Mutating an antibody Fv against a Pseudomonas DUF1652 domain-containing protein

Target, a DUF1652 domain-containing protein from Pseudomonas: MFLSALELRNIIESSFLPKRCQCTLTPELSMTIKVYSDRETDHLDLIKTGIDAKHLNGCREINELITELREDMQKRADVQPLHPDRKAL

Starting Fv, with heavy (HC) and light (LC) chains each numbered sequentially: VH: QVQLVQSGAEVRKPGASVTVSCKTSGYTFTKHHIVWVRQAPGQGLEWMGVISPYSGKTYFAQKFKGRVTLTRDTSTSTVFMELSSLRSDDTAIYYCARPRLIIADLDWGMILTFWGQGTLVTVSS VL: DIVMTQSPLSLPVTPGEAASISCRSSQSLFAANGVNLVDWYLQKPGQSPQLLIYLNDERATGVPHRFSGSGSGTEFTLKISRVEAEDVGVYYCMQSYSTPTFGQGTKVEIK

Predicted structure:
Amino acid sequence: MFLSALELRNIIESSFLPKRCQCTLTPELSMTIKVYSDRETDHLDLIKTGIDAKHLNGCREINELITELREDMQKRADVQPLHPDRKAL
Amino acid sequence: QVQLVQSGAEVRKPGASVTVSCKTSGYTFTKHHIVWVRQAPGQGLEWMGVISPYSGKTYFAQKFKGRVTLTRDTSTSTVFMELSSLRSDDTAIYYCARPRLIIADLDWGMILTFWGQGTLVTVSS
Amino acid sequence: DIVMTQSPLSLPVTPGEAASISCRSSQSLFAANGVNLVDWYLQKPGQSPQLLIYLNDERATGVPHRFSGSGSGTEFTLKISRVEAEDVGVYYCMQSYSTPTFGQGTKVEIK
């Protein structure tokens, strides 16, 4: 059974509670996820854009995405670039 | 609460060097970069460089390469900015700032959320 | 280096009026991940700069909703829907697409 866009958004948004999470989806099934701090209003902790929601068709795929996003939110400064790395493609 | 407290005003002659310190508190020192920005009197803001307190690695705007040295002391949670071969046009207020933690799909984060109080450096004959 | 050009450089306003500050970049600030890498700072008289808007349209903590950012690519706008006396100061845009650079600043004053 395929999830509706609303069901997918609700699953993703509730996965980050108590942090506020905003999940938006285009008609082309391109998804953007914003996760805000639970300590400060309007403090964005994470933004992930260009997620292809066509591949989010089961619990495994959704859990893998959420795990990746949580890991990204815990990154240390030593894994962050000190200068831009703009790839051509 | 996050605080960045800078050392006091400095006066130097041309050709000398100056060091400004930036002591941080209220967060894990090694988890965030520290950026330096300056402002000449009556002028706009100028981005100088960045240091990772974890690794000590640095990156500088081209204008400042070779004249600016950034270092840190993790035992005191303090970053140091040294500017050498001073000229009169180096007279400015120097700020340290902490960018926010990198958002996952950004390849670079320079969103300067917390700022020090500034340090006036005056270079005069 | 990417050049950021602000206009106007001086903006006298009457309290309660809207204000609009433009920032133009010498190249696109639209990153491959779908965000515009432009931020806005306010420096009130005698103070350090403070973050207002980041990633073009996200308000920083504690920034009133009368402040908004918009634009894409090379043209960006900061709007203040109803200017208040505490909004005076110098506004700077900054890009972080490459080595960061600031615009020249826009001085907002009460007339």
């Amino acid at each position: 059974m395929f999830l509706s866009a609303l069901e997918l958004r609700n699953i993703i948004e509730s996965s980050f509670l108590p942090k506020r999470c905003q999940c938006t989806l285009t008609p082309e099934l391109s998804m953007t996820i914003k996760v805000y701090s639970d300590r400060e209003t309007d403090h964005l902790d994470l933004i992930k854009t260009g997620i292809d929601a066509k591949h989010l068709n089961g619990c495994r795929e959704i859990n893998e995405l959420i795990t990746e996003l949580r890991e990204d939110m815990q990154k240390r400064a030593d894994v962050q670039p000190l200068h831009p790395d703009r790839k051509a493609l | 609460q996050v605080q960045l407290v800078q050392s006091g005003a400095e006066v130097r002659k041309p050709g000398a060097s100056v060091t400004v310190s930036c002591k941080t508190s209220g967060y894990t020192f090694t988890k965030h970069h520290i950026v330096w920005v300056r402002q000449a009197p009556g002028q706009g803001l100028e981005w100088m460089g960045v240091i990772s307190p974890y690794s000590g690695k640095t990156y500088f705007a081209q204008k400042f390469k070779g004249r600016v040295t950034l270092t840190r002391d993790t035992s005191t949670s303090t970053v140091f900015m040294e500017l050498s071969s001073l000229r009169s046009d180096d007279t400015a207020i120097y700020y340290c700032a902490r960018p926010r933690l990198i958002i996952a799909d950004l390849d670079w984060g320079m969103i300067l959320t917390f700022w020090g109080q500034g340090t006036l450096v005056t270079v005069s004959s | 280096d990417i050049v950021m050009t602000q206009s106007p450089l001086s903006l006298p306003v009457t309290p309660g009026e809207a204000a609009s500050i433009s920032c133009r970049s010498s190249q696109s600030l639209f990153a491959a991940n779908g965000v515009n890498l432009v931020d806005w700072y306010l420096q009130k008289p005698g103070q350090s700069p403070q973050l207002l808007i980041y990633l073009n349209d996200e308000r920083a903590t504690g920034v009133p909703h009368r402040f908004s950012g918009s634009g894409s690519g090379t043209e960006f706008t900061l709007k203040i829907s109803r200017v208040e006396a505490e909004d005076v100061g110098v506004y700077y845009c900054m890009q972080s697409y490459s080595t960061p650079t600031f615009g020249q600043g826009t001085k907002v004053e009460i007339k």

All structures and binding effects here were inferred by computation rather than observed.

Round 1. HC H33Y/I102T with LC T61S was predicted to bind more weakly than the starting design. HC H33 had rested against target L82 and HC I102 against target Q80, while LC T61 hydrogen-bonded to the backbone of target T41. The variant could not be placed reliably, and no single mutation could be blamed. The start remained the working design.

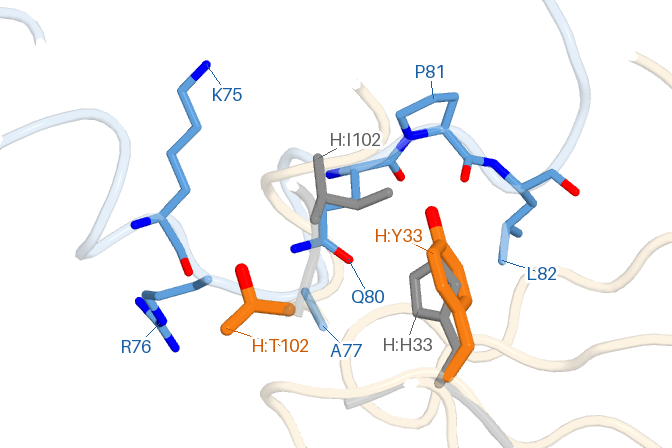
HC H33Y/I102T overlaid on the earlier pose near target Q80 and L82, with old side chains gray, new ones orange and target residues blue. Here and below, any dashes link polar atoms that lie close in one sampled model; some don't hold up in repeat predictions, and the text doesn't count them.

Round 2. Introducing HC H32Y with LC Y54F brought a decline in predicted binding. HC H32 had only grazed target A77, but framework residue LC Y54 hydrogen-bonded to the target backbone at D42 and L44. Losing its hydroxyl may have mattered, although no trustworthy pose emerged to show this.

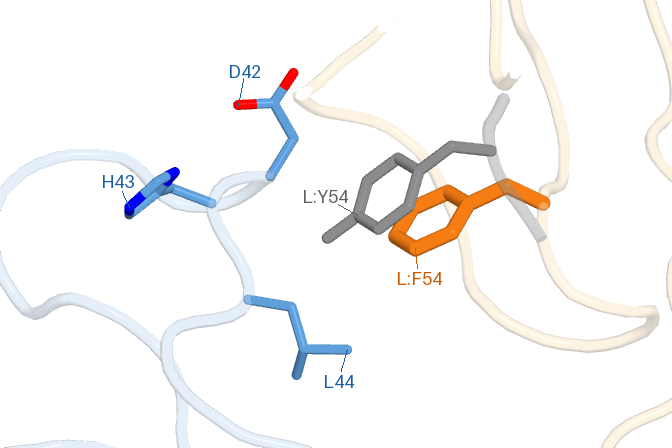
LC Y54F beside target D42, H43 and L44.

Round 3. HC W108D was computed to be unfavorable for binding. This CDR-H3 tryptophan had lain against target loop residues L82, H83 and P84. The new pose was uncertain, but a small, charged aspartate probably could not replace that broad ring surface.

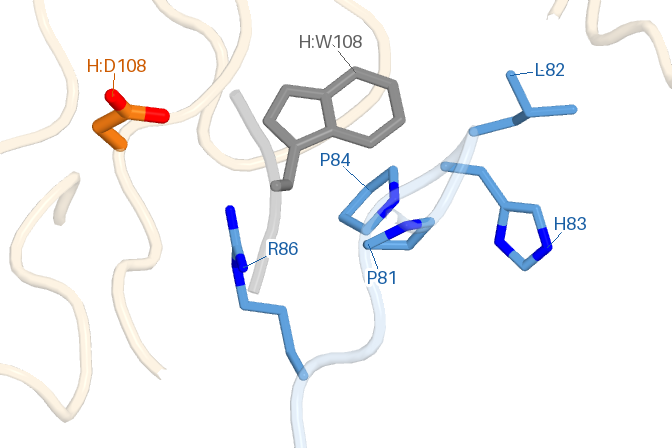
HC W108D overlaid on the earlier pose near target L82, H83 and P84.

Round 4. HC I102H with LC L37Y/T99L was expected to come out behind the working design. HC I102 had contacted target Q80, while LC L37 and T99 merely brushed target R86 and P84, respectively. Without a dependable model of the complex, the cause remained unresolved.

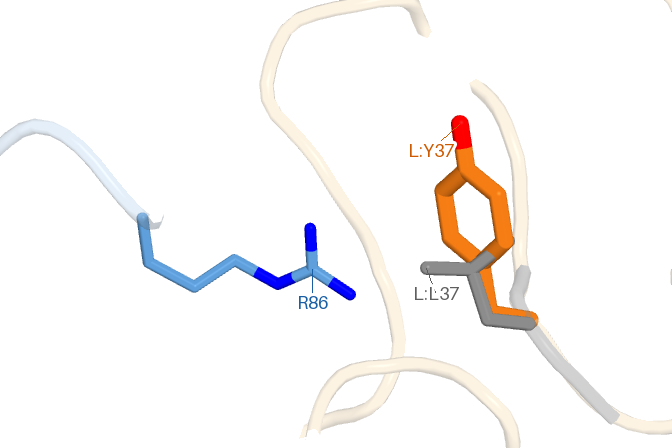
LC L37Y near target R86.

Round 5. The HC I51T variant's modelled affinity stayed about level with the working design. Both isoleucine and threonine at this CDR-H2 position scarcely reached target L82, which probably explained the tolerance. The mutation was not kept.

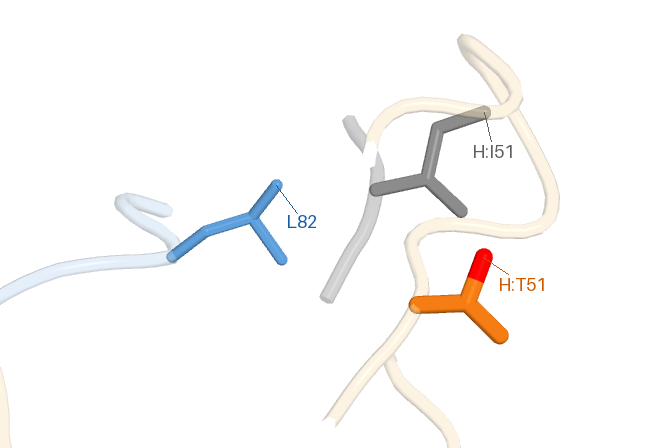
HC I51T near target L82.

Round 6. According to the prediction, HC K57E/L101W made the binder better at holding the target. Two marginal contacts became substantial: HC E57 in CDR-H2 settled against target L82, and HC W101 in CDR-H3 against target A77 and Q80. The added packing plausibly outweighed a lost hydrogen bond from LC Y54 to target D42, though neither mutation was tested alone. Both entered the working design.

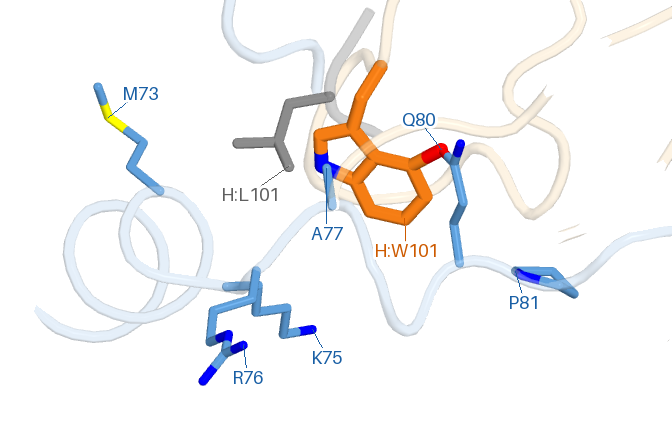
HC L101W beside target A77, Q80 and P81.

Round 7. Against the working design, HC I102F/I103N with LC Y97F was predicted to be weaker. HC I102 had leaned on target L44, while HC I103 paired backbones with target D45 and contacted target D72 and M73. LC Y97 had held target R86. No reliable pose resulted, but polar asparagine may have fitted poorly where isoleucine had packed.

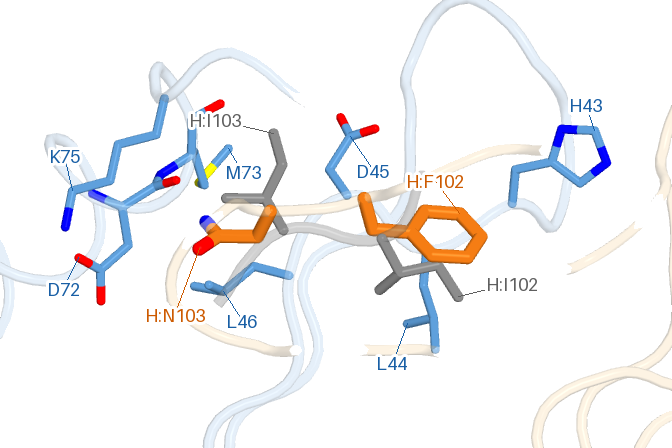
HC I102F/I103N near target L44, D45, D72 and M73.

Round 8. Introducing LC G34V gave an improvement in predicted binding, and it was carried forward. Glycine in CDR-L1 had hardly met target T49, whereas valine supplied a side chain to pack there. HC D105 also gained packing and hydrogen bonds with target T49. These gains apparently offset the loss of its salt bridge to target K48 and of the backbone bond between HC I103 and target D45.

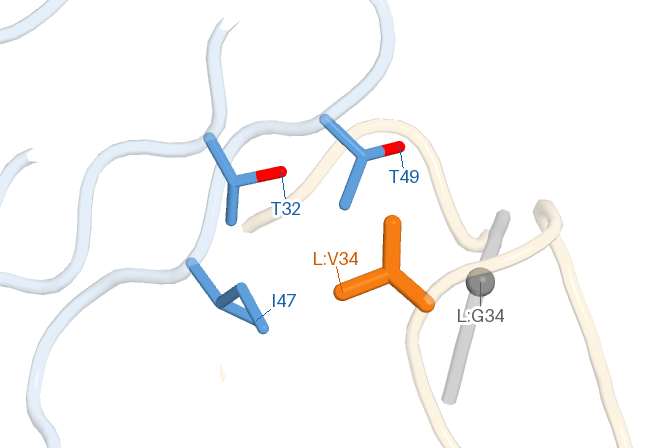
LC G34V near target I47 and T49, with the old binder overlaid on the new pose.

Round 9. HC R100Y was modelled as unfavorable and was not kept. The CDR-H3 arginine had formed a salt bridge with target D45 and a hydrogen bond with target H43. Tyrosine lay against target H43 and R76 and hydrogen-bonded to D45, but these neutral contacts seemingly did not repay the loss.

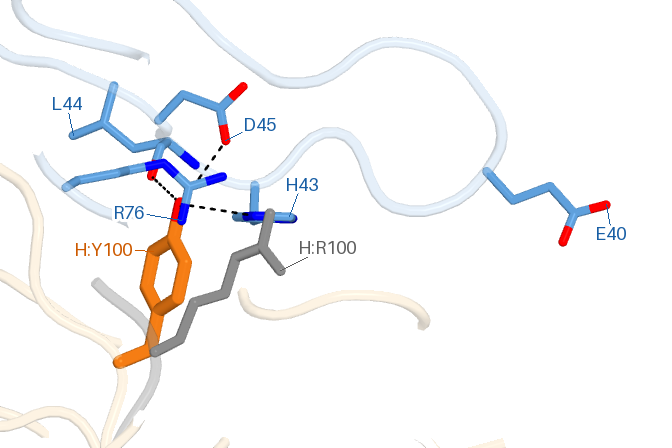
HC R100Y among target H43, D45 and R76.

Round 10. HC R100Y/I102T was expected to fall far behind the working design. No convincing pose was found. Since tyrosine alone had cost less, the threonine appeared to add harm, perhaps because it was too small and polar to preserve the packing of HC I102 against target L44.

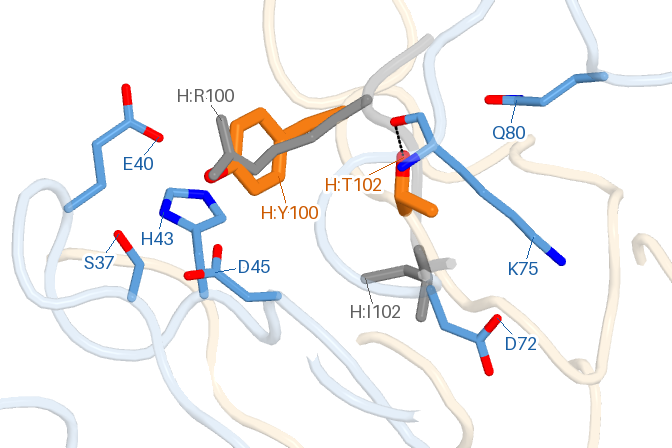
HC R100Y/I102T near target H43 and D45.

Round 11. The LC A31L variant's computed affinity sank below that of the working design. Alanine in CDR-L1 had no consistent target contact, whereas leucine reached target R86 and L89. The added contacts did not explain the decline.

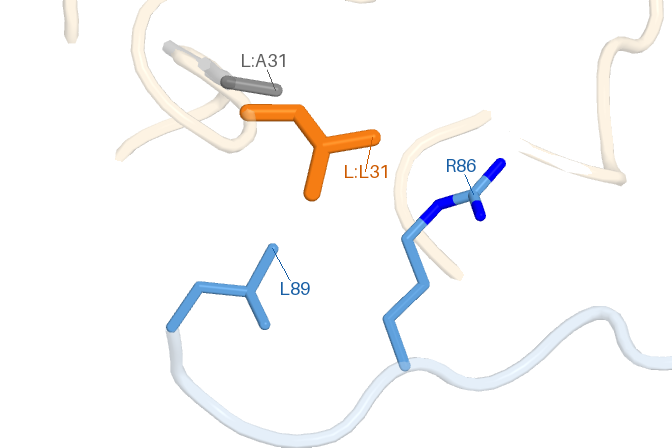
LC A31L beside target R86 and L89.

Round 12. By prediction, HC I103L/A104V/D107S made the binder better at gripping the target. The pose shifted. HC I103 had only skimmed target I47, but HC L103 paired backbones with target strand residues D45 and I47 and packed against target L46, D72 and R76. HC V104 stayed peripheral, like the alanine before it. HC position 107 traded packing on target P81 for a hydrogen bond to target R86, while HC W108 left target L82 and H83. Better seating of CDR-H3 along the strand was a plausible cause, with credit belonging to the set. All three were kept.

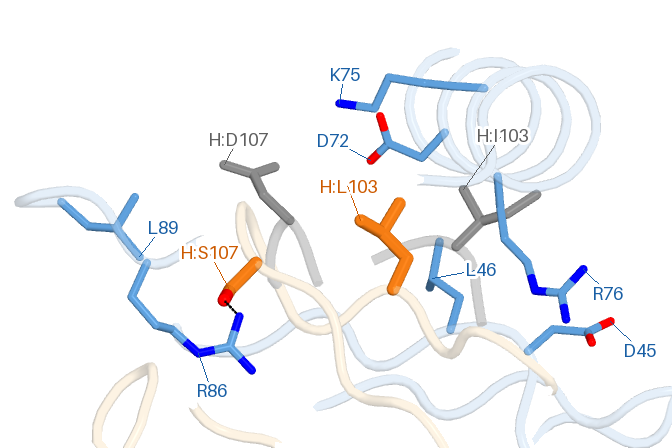
HC I103L/D107S near target D45, L46, R76 and R86.

Round 13. Compared with the working design, HC I102L/S107T with LC V34I was predicted to be far weaker. The replaced residues had contacted target L44, R86 and T49, respectively, and the variant had no credible pose. Each mutation conserved chemistry but altered shape, suggesting a tight fit at one or more sites.

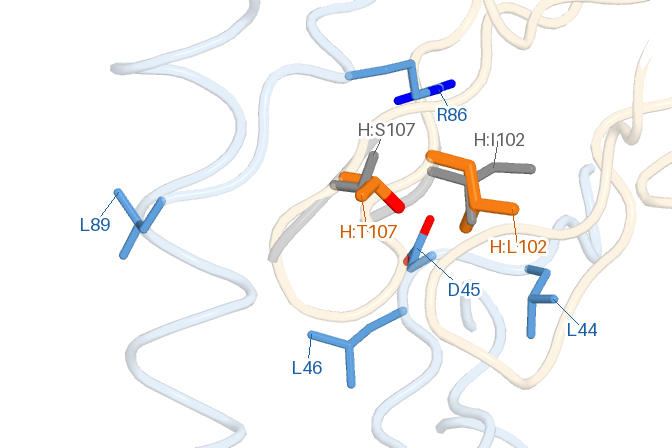
HC I102L/S107T near target L44 and R86.

Round 14. Introducing HC R98A with LC A32Q/S96A produced a steep decline in modelled binding. HC A98 lacked the arginine's salt bridge to target E40, and LC position 96 lost its backbone hydrogen bond to target R86. LC position 32 remained marginal to target T49. Either loss could have contributed, as could the broken bonds from HC R100 to the target backbone at H43 and L44.

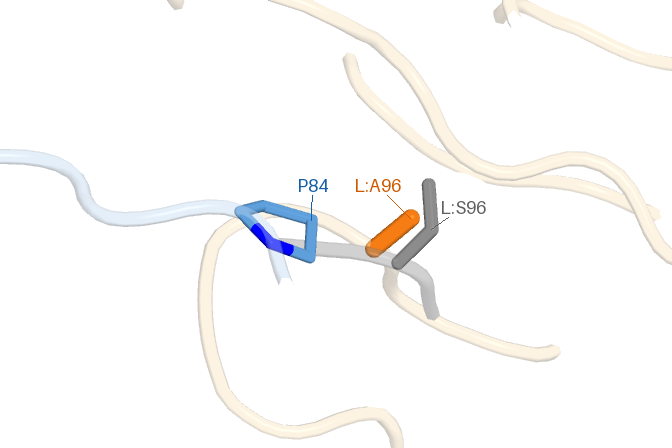
LC S96A near target P84.

Round 15. HC R100Y, applied to the current working design, was computed to be strongly favorable and was kept. In the shifted pose, arginine still formed a salt bridge with target D45 but also sat near the positive target R76. Tyrosine hydrogen-bonded to both and retained packing against target H43. Relief of charge repulsion and the new bond to target R76 probably explained the contrast with round 9: the same mutation met different surroundings.

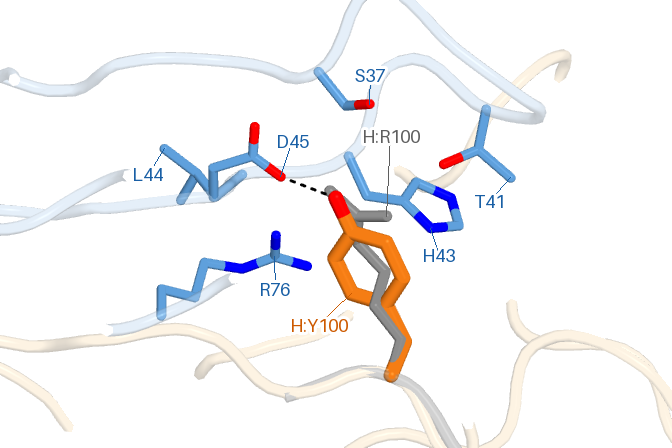
HC R100Y beside target H43, D45 and R76.

Round 16. HC H33N with LC T99D was expected to come out level with the working design. Asparagine in CDR-H1 preserved histidine's hydrogen bond to the backbone of target P81 but lost its packing against target L82. LC position 99 went from no stable contact to grazing target H83 and P84. The preserved bond may have sufficed. Neither mutation was kept.

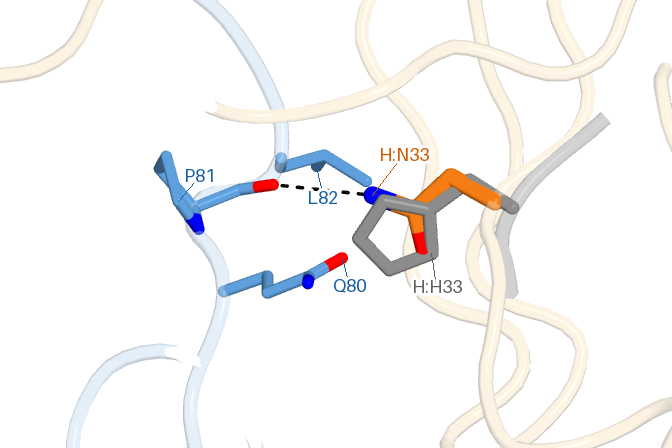
HC H33N near target P81 and L82.

The best design came from round 15 and carried HC K57E/R100Y/L101W/I103L/A104V/D107S with LC G34V. It was predicted to bind far better than the start, with a confidently modelled interface.

Final sequence: VH: QVQLVQSGAEVRKPGASVTVSCKTSGYTFTKHHIVWVRQAPGQGLEWMGVISPYSGETYFAQKFKGRVTLTRDTSTSTVFMELSSLRSDDTAIYYCARPYWILVDLSWGMILTFWGQGTLVTVSS VL: DIVMTQSPLSLPVTPGEAASISCRSSQSLFAANVVNLVDWYLQKPGQSPQLLIYLNDERATGVPHRFSGSGSGTEFTLKISRVEAEDVGVYYCMQSYSTPTFGQGTKVEIK

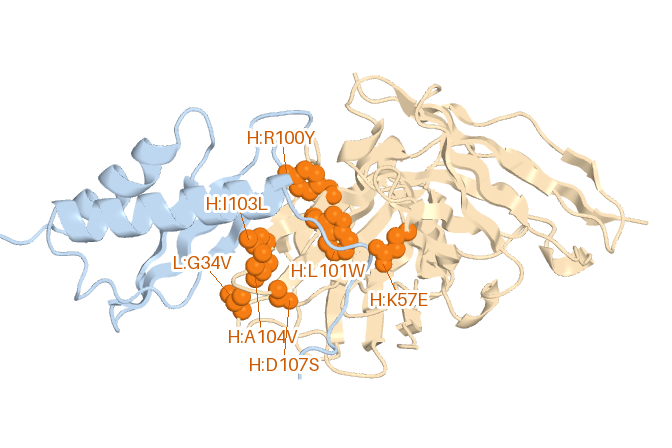
The whole final complex, with the target pale blue, the binder pale orange and side chains differing from the start as orange spheres.

The predictions favored a CDR-H3 that paired backbones with the target strand at D45 and I47, through HC L103 and D105. Around it they favored isoleucine at HC 102 against target L44, tryptophans at HC 101 and 108 along the target loop around P81, and valine at LC 34 against target T49. Polar support came from HC R98 to target E40, LC E58 to target K34, and LC Y54 to the backbone of target L44. At HC 100, neutral, hydrogen-bonding tyrosine was preferred only once the pose placed arginine near target R76.

The predictions argued against aspartate at HC 108, leucine at LC 31 and threonine at HC 102. Less certainly, because mutations came in groups, they also disfavored other replacements of HC I102 and removal of the HC R98 charge or the LC Y54 hydroxyl.